The surface this binder covered ran from a set of beta strands, across some loops and onto neighbouring helices, mixing aromatic and aliphatic side chains with charged ones. It belonged to a HicB family antitoxin from a bacterial type II toxin-antitoxin system, and the binder was a nanobody of 118 residues. Every structure and every effect on binding described here was computed, and none was measured.

The target sequence: MKQPVQTSLKEGVNFIKLNRLPNKKLLSPLDAIVEPDDDGYIARTTDLPLYSFGDDIVEAVDSLKHEIESLYNDLMENDEFTEDWLRIKSFLKERITDFP

The starting nanobody: QVKLEESGGGLVQAGGSLRLSCAASGRYFSMYDMGWFRQTPGKERELVAAIDGIGRNTHYADSVKGRFTISRDNAKSTVYLQMNSLKPEDTAVYYCAARLWNSEYSYWGPGTQVTVSS

Co-folded model of the target and the binder:
């Protein structure tokens, strides 16, 4: 059989909207950027300084979504945070919910 | 909420080199922008070098450009300041600092003394 089709990645920076999370409800879209990084991809939010890596775009974005949910979970445990972290908590609280 | 501790300060002759390290503890180190500040008695702290969370963008005070290099290792939760071609005017207490989400620098280490003798 023929060799696999070469991916035409390396289009540079892609601006995307996250409309869904894997395990929580997203009440409004989150802005993200996906770009090549070495032999994979980096995905990061534009409104928060949060990022993840993946071997392809899908993996990088999925990893970022899980990082967002992990941060949400940590921040919803209590209010014992400095003011800057409480601002991040408020940002996530406005956009994410656990309720069906 | 990050806690910071500097090391690597000391006495060095003019023209020499030192490498400062700042160990961070706490989660989410890569979400913080990091900076090195310095202070001499009677003066305000001044920003010496800064680096963003990913480690892609850096900034330097004019007085240290070409001599100092900031870097970070997110896997080790550490930020560094390589100081080369040191001058007596570089003598100061050097502080590691962190900020989150475009805030003011609000997380500070206790500082480390650097003394450059002529």

Positions are counted straight along each chain, without an antibody numbering scheme. Each variant was built on the best design so far, the baseline, and compared with it.

The first change was M to V at position 31, in the binder's CDR1 loop. M31 lay against the target's P49, L50, L71 and W85. The predicted outcome for binding was a decline. V31 kept P49 and W85 but no longer reached either leucine, and the binder's W101 lost part of its hold on the target too. Valine is probably too short to fill a hydrophobic hollow that the long, flexible methionine could follow.

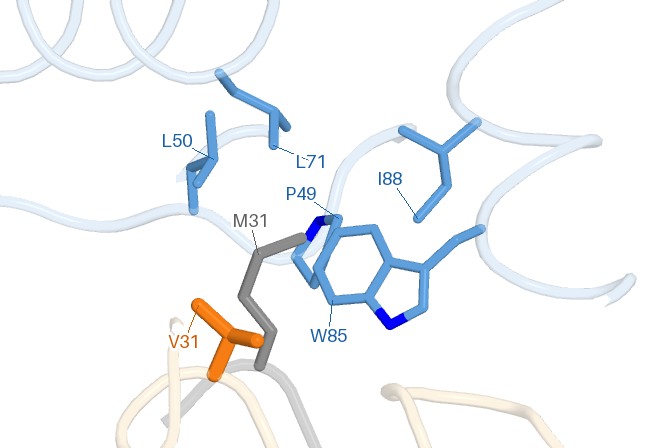
M to V at position 31 beside the target's P49, L50, L71 and W85, with the old side chain gray, the new one orange and target residues blue. Here and below, any dashes link polar atoms that lie close in one sampled model; the text follows the consensus of the predictions, so the two can differ.

Next came R to K at position 56 in CDR2, where the arginine formed salt bridges with the target's E35 and D37. This variant was predicted to bind about as well as the baseline, and was not kept. K56 held on to D37 and let go of E35, suggesting that a positive charge near D37 was enough.

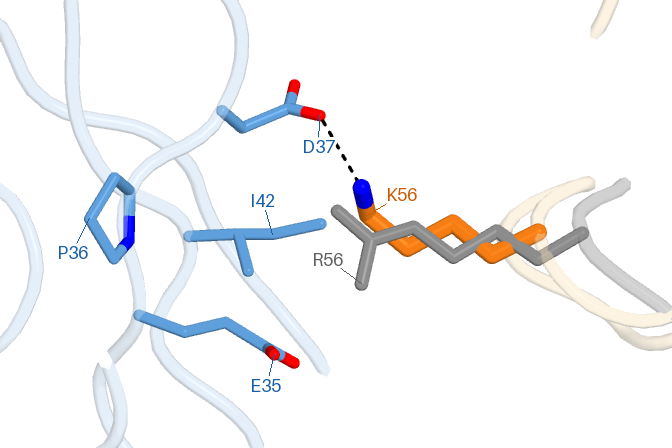
R to K at position 56, with the target's E35, P36, D37 and I42.

Two changes then came together: Y to Q at position 28 in CDR1 and L to D at position 100 in CDR3. Y28 rested on the target's L71 and W85 and hydrogen-bonded to D74, while L100 sat against D84, W85 and I88. With both changes, the modelled binder appeared to bind far less tightly. It had no reliable placement on the target, so there were no new contacts to read. Both changes put polar groups beside W85, and the aspartate may also have been repelled by D84, but their shares of the loss could not be separated.

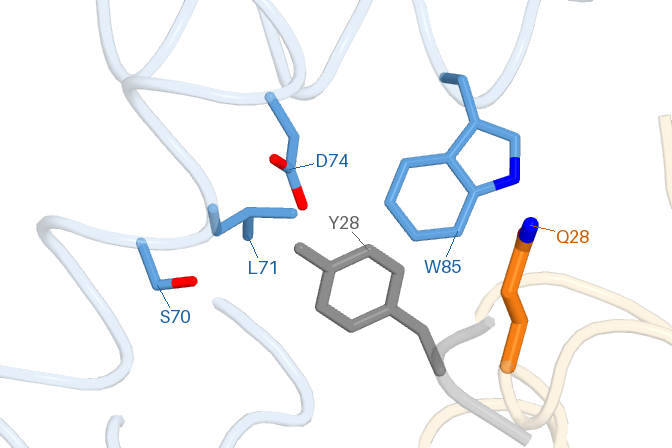
Y to Q at position 28, laid onto the earlier design's pose, with the target's S70, L71, D74 and W85.

Another variant combined R to N at position 56 with S to R at position 103 in CDR3. R56 paired with the target's E35 and D37, and S103 only grazed R87. The pair was predicted to weaken binding. N56 made no salt bridge and just brushed E35, while R103 pressed its positive charge against the target's R87. Lost attraction, added repulsion or both could account for the result.

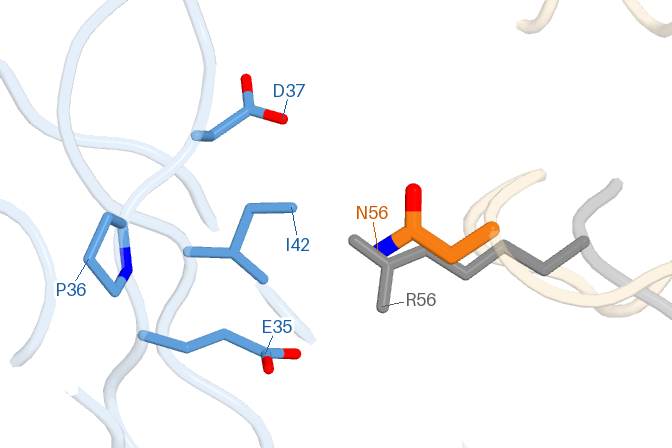
R to N at position 56, with the target's E35, P36, D37 and I42.

S to A at position 30 in CDR1 was paired with L to A at position 100. S30 touched the target's Y51, and L100 lay on D84, W85 and I88. Predicted affinity sank far below the baseline, and the binder again found no dependable pose. Trimming the leucine could have left a gap beside W85, though the serine's loss may also have contributed.

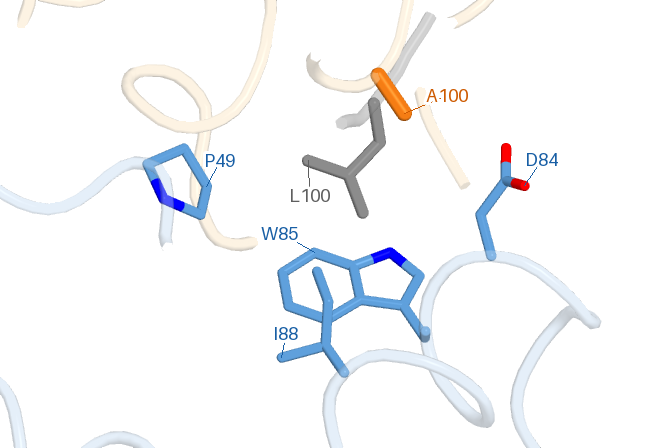
L to A at position 100, with the target's P49, D84, W85 and I88.

W to G at position 101 removed a large CDR3 side chain. W101 spread across the target's D47, L48, P49, R87, I88 and F91 and hydrogen-bonded to the backbone of D47. The change had essentially no computed effect on binding, and the baseline stayed. G101 made only a glancing contact with P49. The contacts do not explain why losing so much cost so little, a reminder that a broad footprint need not be an important one.

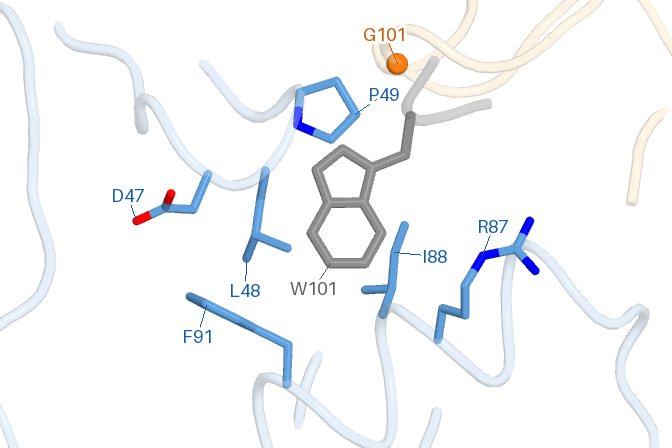
W to G at position 101, with the target's D47, L48, P49, R87, I88 and F91.

Further along CDR3 came S to G at position 106, where the serine just skimmed the target's D84. The predicted outcome was no real change, so the serine stayed. G106 had no lasting contact with the target, while the binder's Y28 settled against D74. Position 106 probably lay too near the rim for this swap to matter.

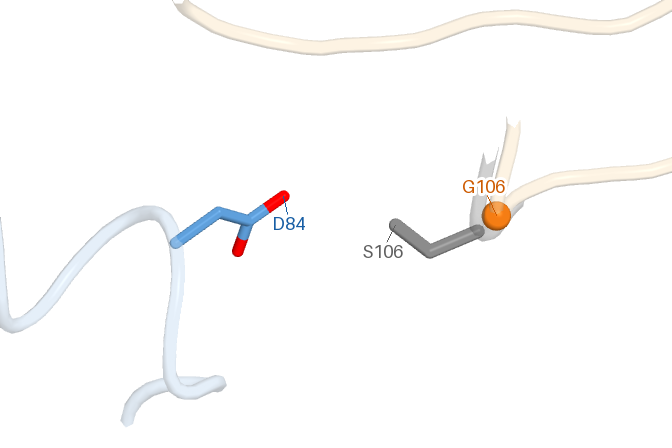
S to G at position 106, with the target's D84.

Y to F at position 28 was then combined with I to L at position 54 in CDR2. Y28 contacted the target's L71, W85 and D74, and I54 lay on the strand residues I42 and Y51. This variant was predicted to be a weaker binder than the baseline. Both new side chains kept their hydrophobic partners, but F28 had no hydroxyl to offer D74, and the binder's W101 slipped off D47. The missing hydrogen bond or the different branching of leucine could have been responsible.

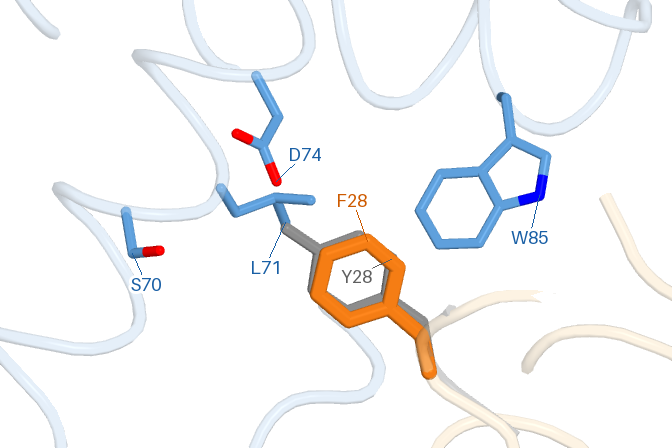
Y to F at position 28, with the target's S70, L71, D74 and W85.

The next variant carried only I to P at position 54, again replacing the side chain that lay on the target's I42 and Y51. With proline, the modelled binder appeared to bind more tightly, and it became the new baseline. P54 touched the same residues, but its surroundings changed. The binder's S30 and G53 made backbone hydrogen bonds with Y51, and its D52 formed a salt bridge with the target's R44. In exchange, S30 stopped resting against Y51, R56 lost its bridge to E35, and W101 lost its hydrogen bond to D47. Proline restricts the backbone, and it probably held CDR2 in a shape that suited the target's strands.

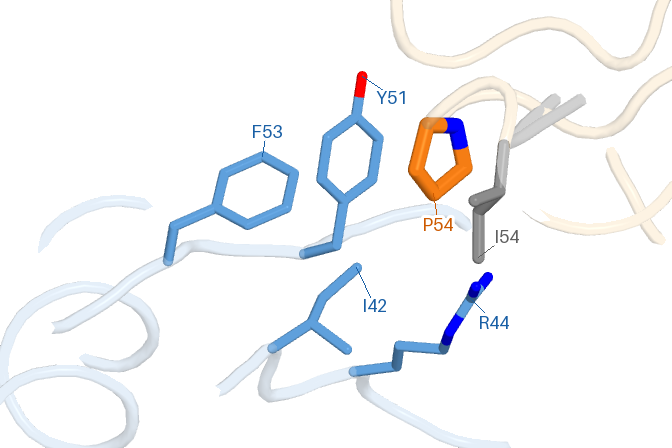
I to P at position 54, with the target's I42, R44, Y51 and F53.

On this baseline came Y to V at position 28, replacing the ring that lay on the target's L71 and W85 and bonded to D74. The change was predicted to weaken binding greatly. V28 reached only W85, and the binder's S30 lost its backbone hydrogen bond with Y51. Being hydrophobic was apparently not enough here, where the side chain had to span the distance from W85 to L71 and D74.

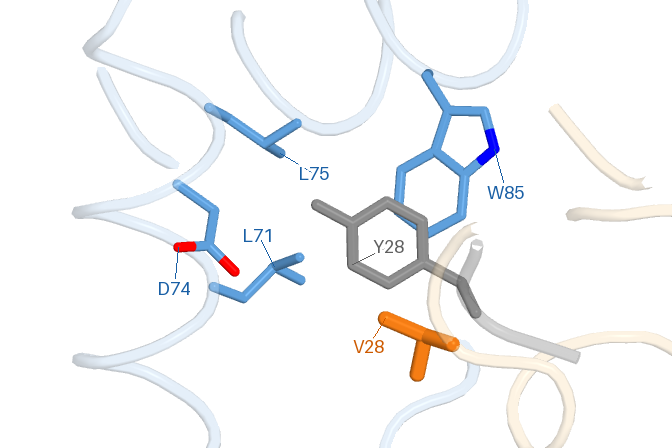
Y to V at position 28, with the target's L71, D74, L75 and W85.

S to A at position 30 was then tried alone, at a residue that now made a backbone hydrogen bond with the target's Y51. Predicted affinity fell below the baseline. A30 kept that bond, and the binder's R56 even regained E35, so the contacts do not account for the drop. The serine hydroxyl may have helped to shape CDR1.

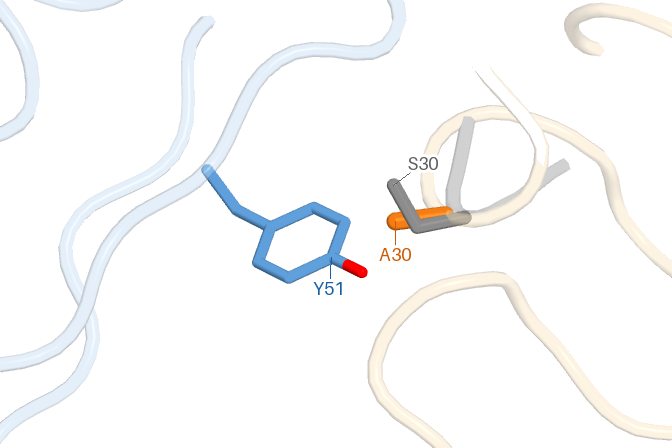
S to A at position 30, with the target's Y51.

The following change was L to V at position 100, where the leucine now touched the target's P49, D84, W85 and I88. It improved computed binding, and V100 joined P54 in the baseline. The valine contacted only D84 and W85, so added contact was not the cause. A compact, beta-branched side chain may have seated the loop better while still covering W85, which alanine and aspartate would do poorly.

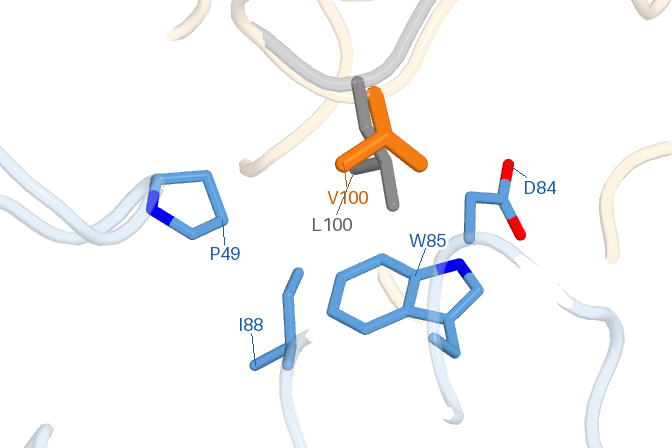
L to V at position 100, with the target's P49, D84, W85 and I88.

D to F at position 52 altered the CDR2 residue that formed a salt bridge with the target's R44. The predicted outcome was a steep decline, with no trustworthy pose for the complex. The likely reason was that phenylalanine both removed the arginine's charge partner and pushed a bulky ring into a closely fitted loop.

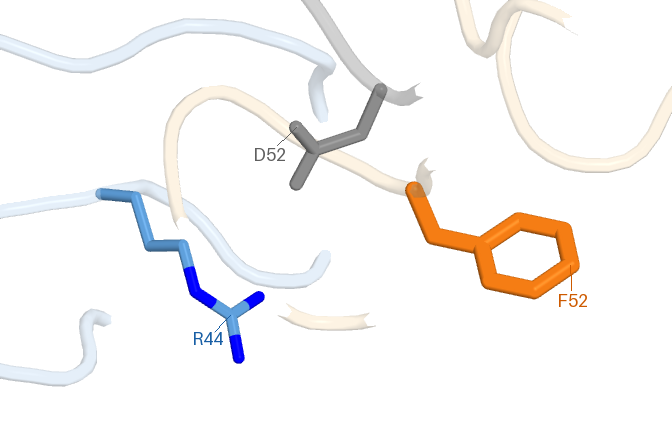
D to F at position 52, with the target's R44.

Back in CDR3 came Y to K at position 107, where the tyrosine hydrogen-bonded to the target's T82 and D84. This variant was predicted to be a far weaker binder than the baseline. Lysine might have been expected to pair with D84, but it only brushed T82. The binder's R56 meanwhile moved from F53 toward E35 and P36. The rigid ring had probably placed its hydroxyl with a precision that a flexible chain could not match.

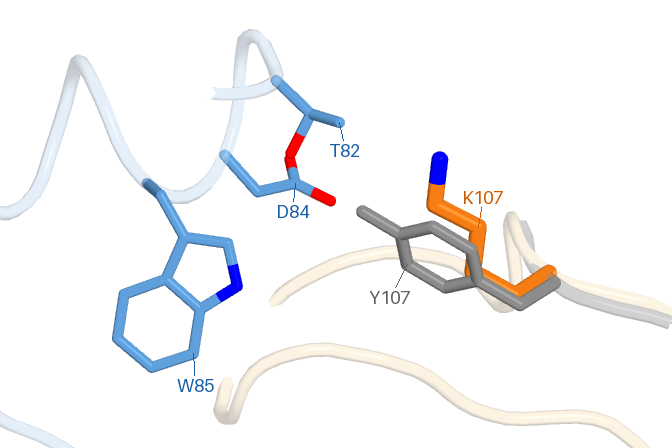
Y to K at position 107, with the target's T82, D84 and W85.

R to F at position 27 replaced the CDR1 arginine that formed a salt bridge with the target's D74. With phenylalanine, the modelled binder appeared to bind far less tightly. F27 nestled against L71, D74, L75, F81 and W85, yet the salt bridge was gone. Elsewhere, the binder's R56 left F53, regained E35 and came close to the like-charged R44. The extra hydrophobic contact apparently could not make up for the lost charge pair and the accompanying shifts.

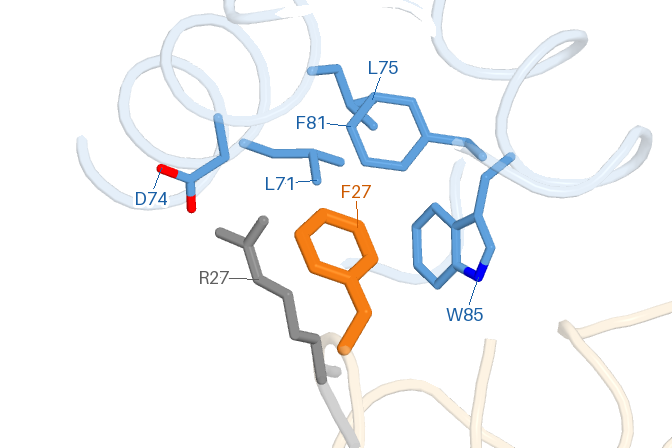
R to F at position 27, with the target's L71, D74, L75, F81 and W85.

W to L at position 101 was combined with S to D at position 103. In this baseline W101 touched the target's T46, D47 and P49, and S103 still only grazed R87. The pair was predicted to strengthen binding, and both changes were carried forward. L101 lay against D47, L48, P49 and I88, and the binder's V100 now reached P49 and I88 as well. D103 formed a salt bridge with R87, despite sitting near the like-charged D84. A snugger hydrophobic fit and the new charge pair were both plausible contributors, but neither change was tested alone.

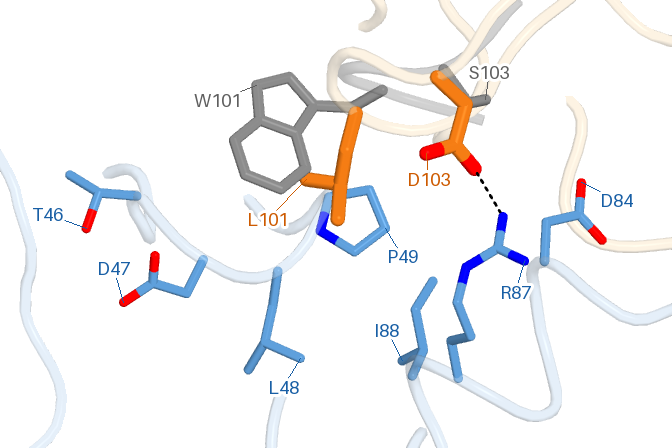
W to L at position 101 and S to D at position 103, with the target's T46, D47, L48, P49, D84, R87 and I88.

P to I at position 54 was then paired with V to L at position 100. P54 lay on the target's I42 and Y51, and V100 on P49, D84, W85 and I88. Predicted affinity sank far below the baseline. I54 kept the same partners and L100 lost P49. The binder also lost the bridge from D52 to R44 and the backbone bond from S30 to Y51, although Y28 recovered a hydrogen bond to D74. This fitted the idea that proline organised the strand contacts, but the two reversions could not be weighed separately.

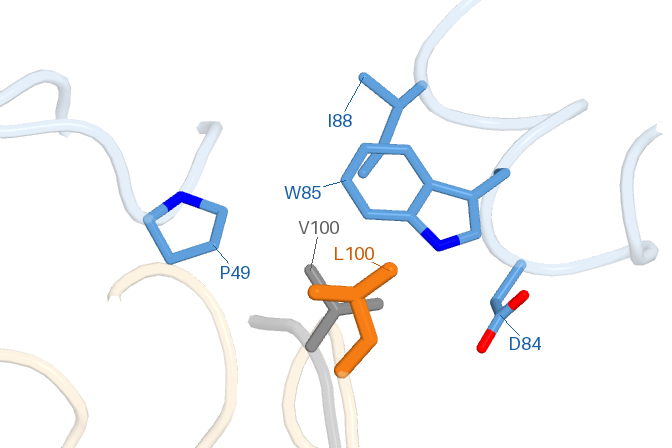
V to L at position 100, with the target's P49, D84, W85 and I88.

The best design overall therefore carried P54, V100, L101 and D103. It had a confidently modelled interface and was predicted to bind far better than the starting nanobody.

Its sequence: QVKLEESGGGLVQAGGSLRLSCAASGRYFSMYDMGWFRQTPGKERELVAAIDGPGRNTHYADSVKGRFTISRDNAKSTVYLQMNSLKPEDTAVYYCAARVLNDEYSYWGPGTQVTVSS

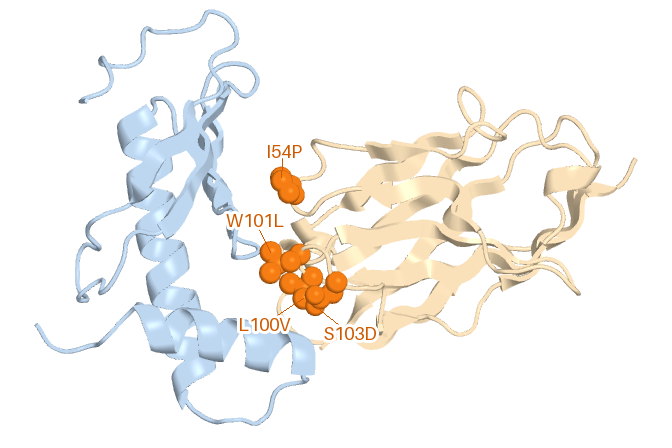
The whole final complex, with the target pale blue, the binder pale orange and the side chains that differ from the start as orange spheres.

On this target, the predictions favored a well-fitted hydrophobic cover over P49, L71, W85 and I88. That meant a long methionine at binder position 31, a tyrosine at 28 and a compact valine at 100. Leucine suited position 101 alongside D103, though large bulk there seemed dispensable. Against the target's strands they favored proline at 54, with serine at 30 and backbone hydrogen bonds to Y51.

Around that core they favored matched polar partners: the binder's R27 for the target's D74, D52 for R44, Y107 for T82 and D84, a positive residue at 56 for D37, and probably an acid at 103 for R87. They argued against shortening the side chains at 28 and 31, trading the salt bridges at 27 and 52 for aromatic rings, or replacing Y107 with lysine. On the weaker evidence of paired changes, they also argued against a tiny or acidic residue at 100 and a positive charge facing R87.